# Editing a minibinder against a UVR domain-containing protein

The target is a UVR domain-containing protein from a Spirochaetota bacterium.

Target sequence: MLQYRPYIRRMNAISKAMVLLGKEDTSRAMKELEKGMADIEALPPVSTAIFEFEKIRSIQHISQVISQMKSAESGSQVMKGFKERLSEELSRAIESEDYERAAGIRDRLRKLS

Starting binder: MKKDKKELKFYLILYALKQLEIEEKMLKKYKKVLKSSDSPEYKDVYNPKIEEIIDELEGNIKNFKEFLKKNA

Every structure and outcome here is a computed prediction rather than a laboratory measurement.

## Round 1: E7N and N60Y

Together, E7N and N60Y are predicted to weaken binding. Binder Asn60 hydrogen-bonds to target Asn12 and the backbone of Ile8, while tyrosine only rests against target Met11 and Asn12. Binder position 7 has little contact either way, so the lost bonds are the likelier cause.

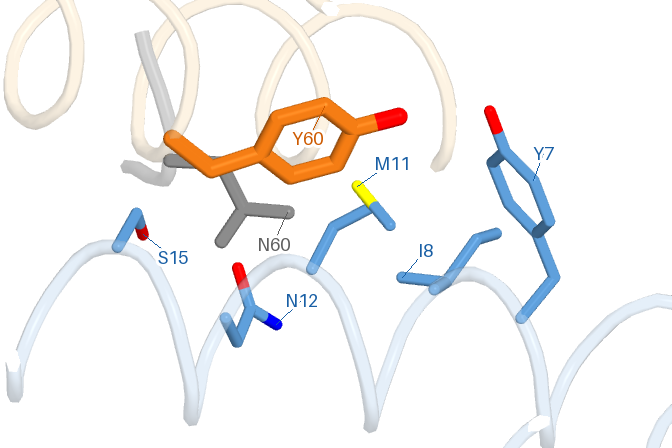
N60Y near target Tyr7, Ile8, Met11, Asn12 and Ser15, with the old side chain gray, the new one orange and target residues blue. Each close-up shows one of several predicted models, with close polar atoms joined by dashes; some don't hold up in repeat predictions, and the text doesn't count them.

## Round 2: E52I

E52I makes a poorer predicted binder. Binder Glu52 forms a salt bridge with target Arg5, which the uncharged isoleucine merely grazes. Binder Glu56 also loses its packing against target Arg9 and Asn12.

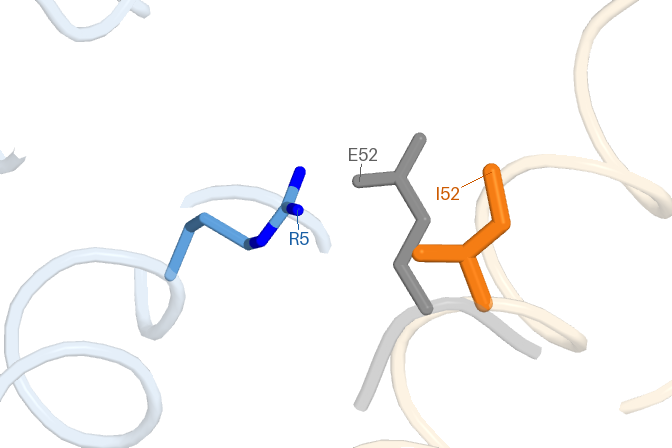
E52I beside target Arg5.

## Round 3: Y46F

With Y46F, the design is predicted to bind worse. Binder Tyr46 hydrogen-bonds to the backbone of target Met1 and leans on Leu2. Phenylalanine keeps neither contact, suggesting that the hydroxyl helps hold the ring in place.

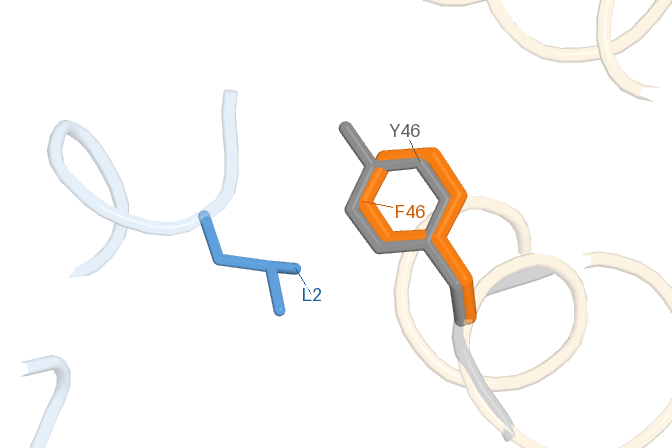
Y46F near target Leu2, with the old binder overlaid on the new pose.

## Round 4: K5M and Y11A

K5M and Y11A leave predicted binding about the same. Neither binder position touches the target consistently before or after, which may explain the tolerance. The parent sequence stays as it is.

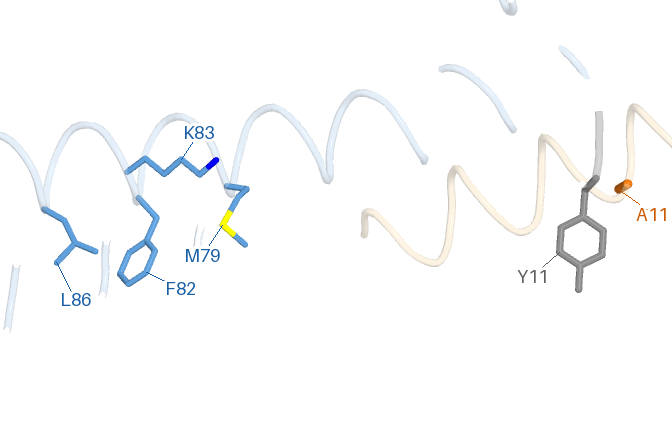
Y11A near target Met79, Phe82, Lys83 and Leu86.

## Round 5: I50V and I53F

This pair is predicted to bind much more weakly. In the binder's second helix, Val50 picks up target Met1, and Phe53 trades isoleucine's contact with target Arg5 for Met1, Tyr4 and Ile8. Meanwhile, binder Met26 and Tyr30 lose target Ile8, and Tyr30 loses its hydrogen bond. The larger ring may crowd them out, though the two edits cannot be separated.

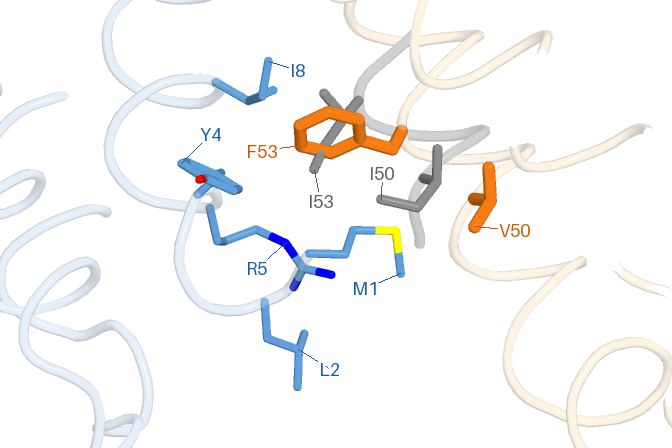
I53F and I50V among target Met1, Leu2, Tyr4, Arg5 and Ile8.

## Round 6: Q19F and E52D

Q19F with E52D is predicted to bind worse. Binder Phe19 still touches target Met11 but cannot make glutamine's hydrogen bond to target Tyr7. Binder Asp52 keeps its charge yet loses the salt bridge to target Arg5, probably because it is shorter. Either loss could matter.

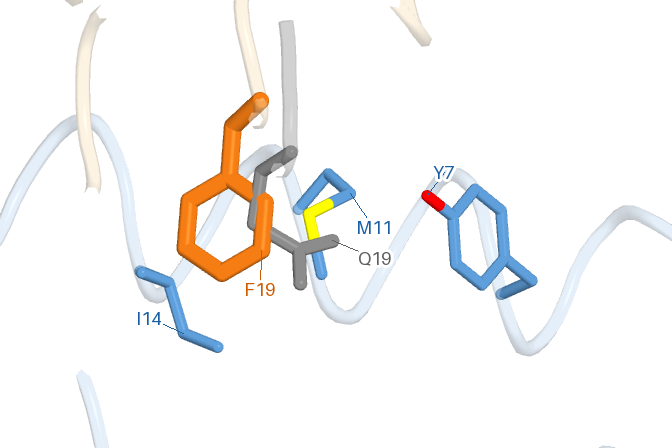
Q19F beside target Tyr7, Met11 and Ile14.

## Round 7: F67Q

F67Q is predicted to weaken binding sharply. Near the binder's C-terminus, Phe67 covers target Met18 and Gly22, whereas glutamine reaches only Met18. Glycine leaves room for a broad ring to lie against a helix, and a flexible polar chain is probably a poor substitute.

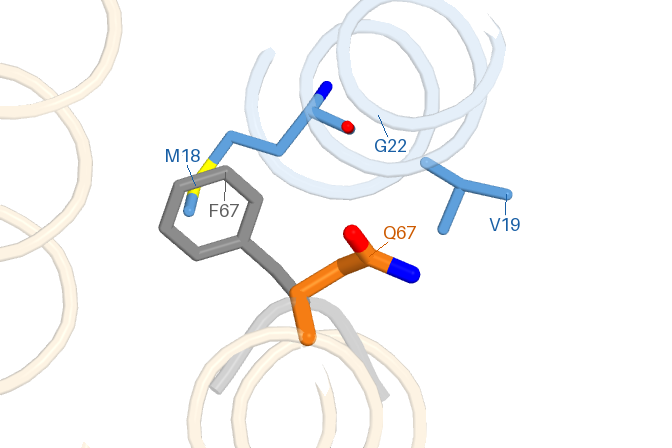
F67Q near target Met18, Val19 and Gly22, with the old binder overlaid on the new pose.

## Round 8: L14Y and N63M

L14Y and N63M give a far poorer predicted binder. The complex can no longer be modelled reliably, so new contacts offer no explanation. In the parent sequence, Leu14 has no lasting contact, while Asn63 hydrogen-bonds to target Ser15, a bond methionine is ill suited to replace.

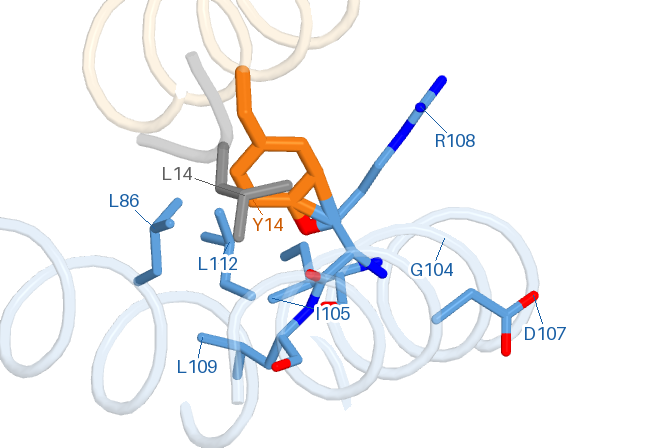
L14Y in an uncertain pose near target Leu86, Gly104, Ile105, Asp107, Arg108, Leu109 and Leu112.

## Round 9: E56D

Predicted binding is essentially unchanged by E56D. Binder Asp56 keeps the salt bridge to target Arg9 but gives up glutamate's packing against Ile8, Arg9 and Asn12. The pose shifts, bringing the binder's first helix against target Lys83, Leu86 and Leu90, which may compensate. The edit is not kept.

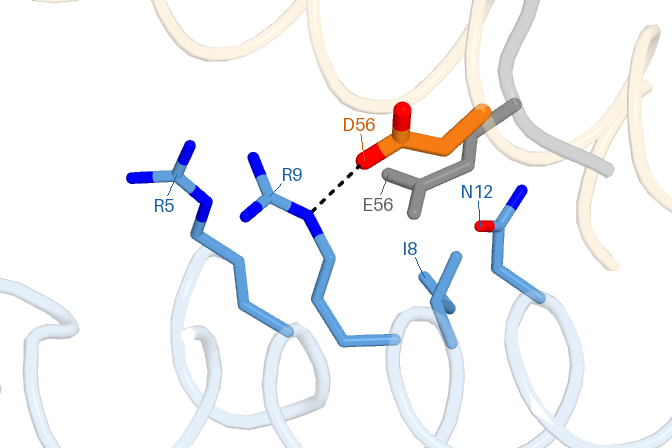
E56D beside target Arg5, Ile8, Arg9 and Asn12.

## Round 10: L12M and I53K

With L12M and I53K, the design is predicted to bind far worse, and its placement becomes uncertain. In the parent sequence, Leu12 touches target Met18 and Ile53 touches target Arg5. Lysine could repel that arginine, but neither edit is tested alone.

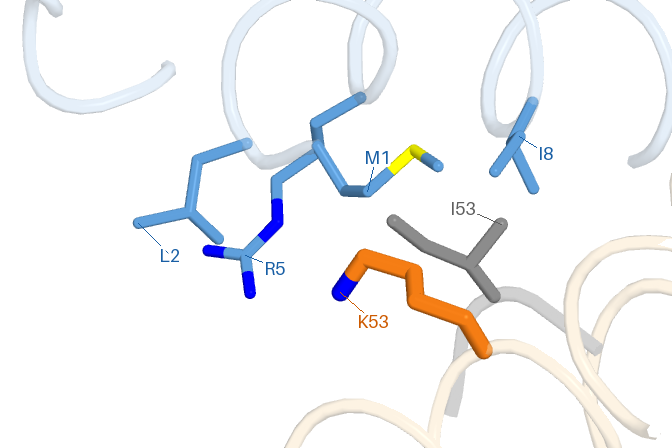
I53K in an uncertain pose near target Met1, Leu2, Arg5 and Ile8.

## Round 11: Y15F

Y15F is predicted to strengthen binding. In the binder's first helix, Tyr15 touches target Ile14 and Met18. Phenylalanine keeps both and adds Met11 and His61, so shedding the hydroxyl seems to let the ring settle into this mostly nonpolar patch. Although binder Asn60 loses some contact, this design becomes the parent sequence.

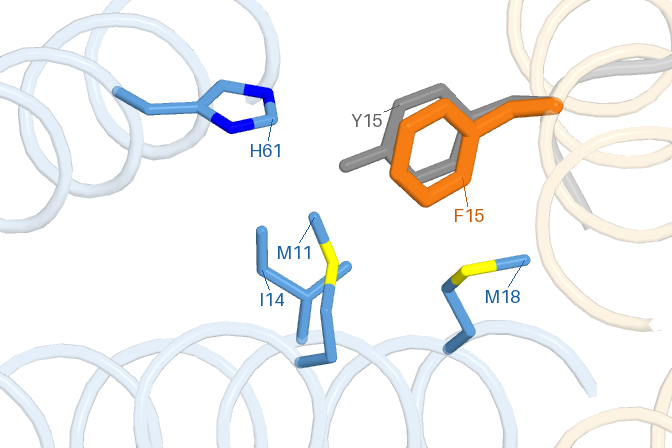
Y15F among target Met11, Ile14, Met18 and His61, with the old binder overlaid on the new pose.

## Round 12: L8I and K49I

The design carrying L8I and K49I is predicted to bind more tightly. The pose shifts: where binder Leu8 touched target Ala72, Ile8 meets Met79, Lys80 and Lys83. Binder Tyr11 joins it at Lys83, and binder Leu12 moves from target Met18 to Phe82 and Lys83. Binder Ile49 touches target Leu2, as lysine did, with a more nonpolar side chain.

Isoleucine's branched shape may suit the new patch, but the credit belongs to the pair. Both edits join the parent sequence.

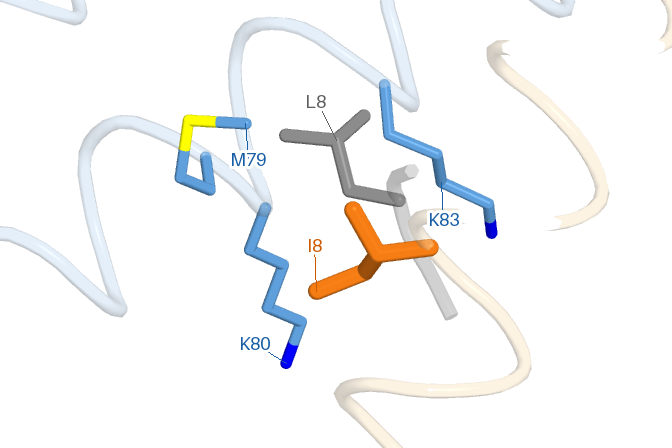
L8I against target Met79, Lys80 and Lys83, with the old binder overlaid on the new pose.

## Round 13: K3L and K5M

K3L and K5M are predicted to weaken binding. Neither binder position has a stable contact before or after, yet the pose moves and binder Ile8 leaves target Met79, Lys80 and Lys83. The contacts do not explain why it moves.

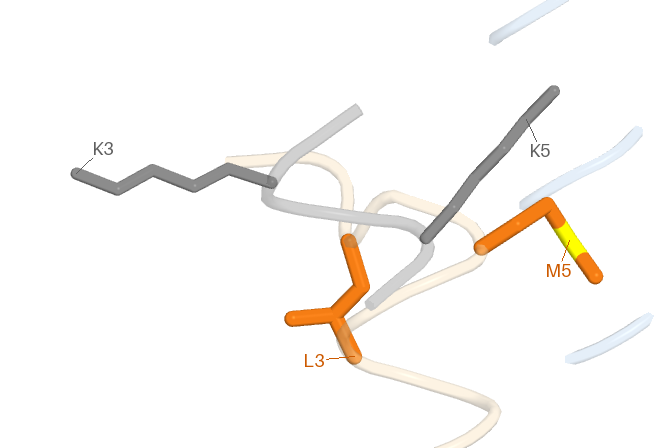
K3L and K5M, with the old binder overlaid on the new pose and no target residue close enough to draw.

## Round 14: K2N and K5M

K2N with K5M is a poorer predicted binder. Again the edited residues stay clear of the target, while binder Ile8 loses its patch and binder Leu12 returns to target Met18. K5M is common to both rounds, but it also appeared in the neutral round 4, so its role is unresolved.

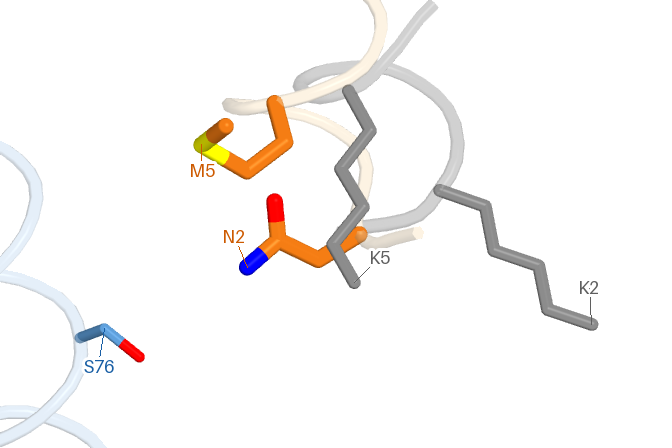
K5M and K2N near target Ser76, with the old binder overlaid on the new pose.

## Round 15: I8L and V33L

I8L and V33L are predicted to weaken binding greatly. Binder Leu33 touches target Met1 just as valine did. Binder Leu8, however, falls back to target Ala72, and binder Tyr11 and Leu12 let go of target Lys83. This fits a preference for isoleucine at position 8, though V33L may contribute.

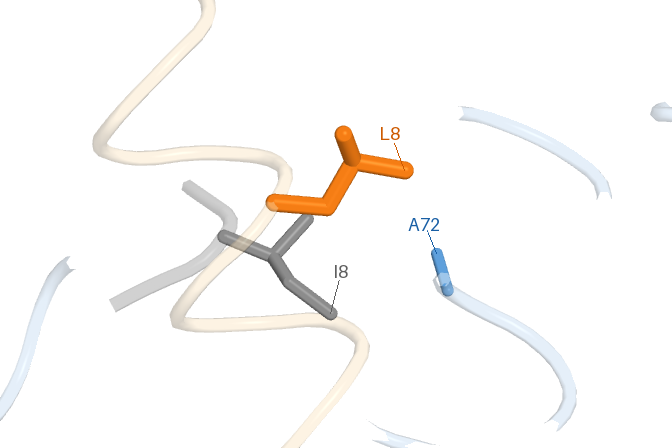
I8L near target Ala72, with the old binder overlaid on the new pose.

## Round 16: M26F

With M26F, the design is predicted to bind more weakly. Binder Met26 fits against target Tyr4, Tyr7 and Ile8, while phenylalanine keeps only the tyrosines. Farther away, binder Ile8 loses its patch too. A flexible chain may follow this surface better than a rigid ring.

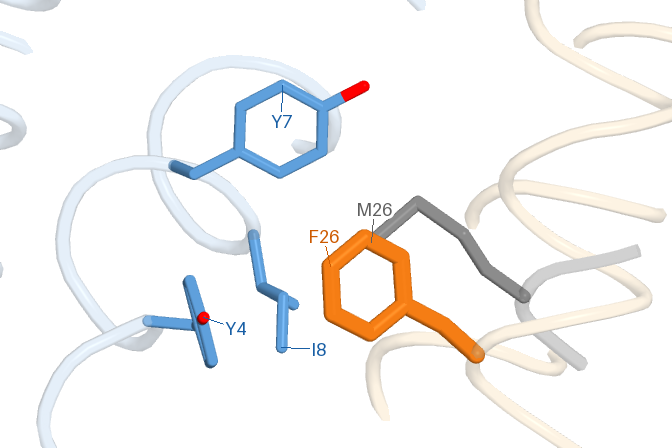
M26F beside target Tyr4, Tyr7 and Ile8.

## Round 17: I8L and I50L

This combination is predicted to bind worse. Binder position 50 only brushes target Leu2 with either side chain. Binder Leu8 leaves target Met79, Lys80 and Lys83 for Met69, and binder Tyr11 and Leu12 again lose target Lys83. The echo of round 15 points to I8L without isolating it.

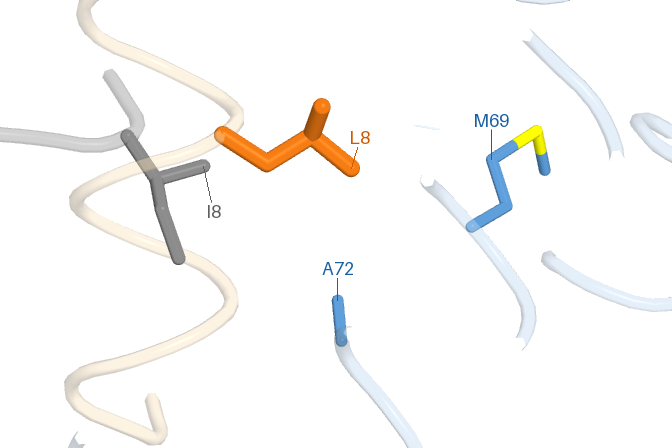
I8L near target Met69 and Ala72, with the old binder overlaid on the new pose.

## Round 18: E56I

E56I makes little difference to predicted binding. Binder Ile56 keeps the packing against target Ile8, Arg9 and Asn12 but cannot form the salt bridge. Binder Glu52 now pairs with target Arg9, perhaps covering the loss. The parent sequence retains Glu56.

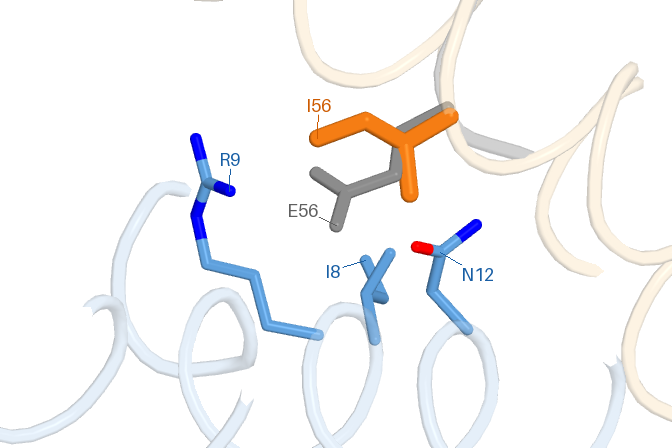
E56I beside target Ile8, Arg9 and Asn12.

## Round 19: L12F and E56D

L12F with E56D is predicted to bind much more weakly. Binder Phe12 swaps leucine's contacts with target Phe82 and Lys83 for Met18, Leu21 and Val65, and the shifted pose pulls binder Ile8 off its patch. Binder Asp56 keeps only the salt bridge to target Arg9. Since E56D was neutral in an earlier parent sequence, the bulky ring is the likelier cause.

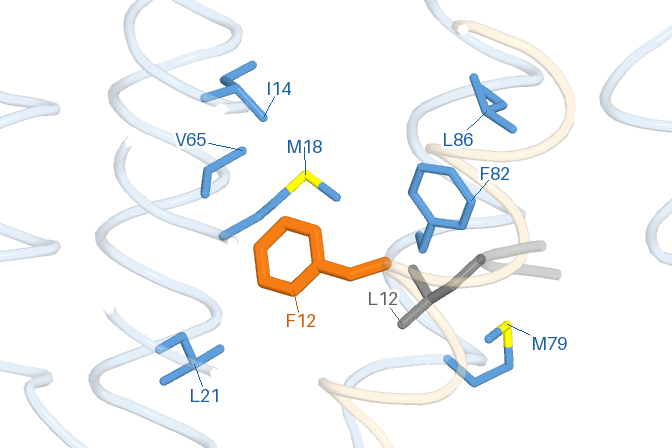
L12F among target Ile14, Met18, Leu21, Val65, Met79, Phe82 and Leu86.

## The final design

The best design comes from round 12 and carries L8I, Y15F and K49I. It is predicted to bind far more tightly than the starting binder, with a confidently modelled interface.

Final binder: MKKDKKEIKFYLILFALKQLEIEEKMLKKYKKVLKSSDSPEYKDVYNPIIEEIIDELEGNIKNFKEFLKKNA

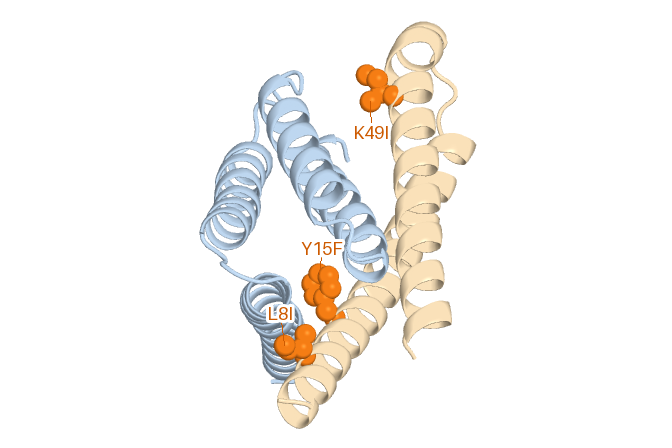
The final complex, with the target pale blue, the binder pale orange and the changed side chains as orange spheres.

## What this target wants

The predictions favor a binder that grips both the target's N-terminal helix and the helical stretch from Met79 to Glu97. On the binder's first helix, that means Ile8 and Leu12 around target Met79 to Lys83, and Phe15 bridging target Ile14 and Met18 with Leu86 and Leu90. Binder Lys18 adds a salt bridge to target Glu97.

Along the target's N-terminal helix, the predictions favor nonpolar residues of matching shape: binder Met26 against target Tyr4, Tyr7 and Ile8, binder Ile53 beside target Arg5, and binder Phe67 over target Met18. They also favor keeping the polar partners: binder Glu52 with target Arg5, and binder Gln19, Asn60 and Asn63 with target Tyr7, Asn12 and Ser15. Near the target's first residues, binder Tyr30, Tyr46 and Ile49 complete the interface. Binder position 56 is more forgiving, accepting aspartate or isoleucine.

The predictions disfavor phenylalanine at binder positions 26 and 46, and losing the ring at 67 or the glutamate at 52. Paired edits also caution against leucine at 8, rings at 12, 19, 53 and 60, a positive charge at 53, and replacing the binder's N-terminal lysines.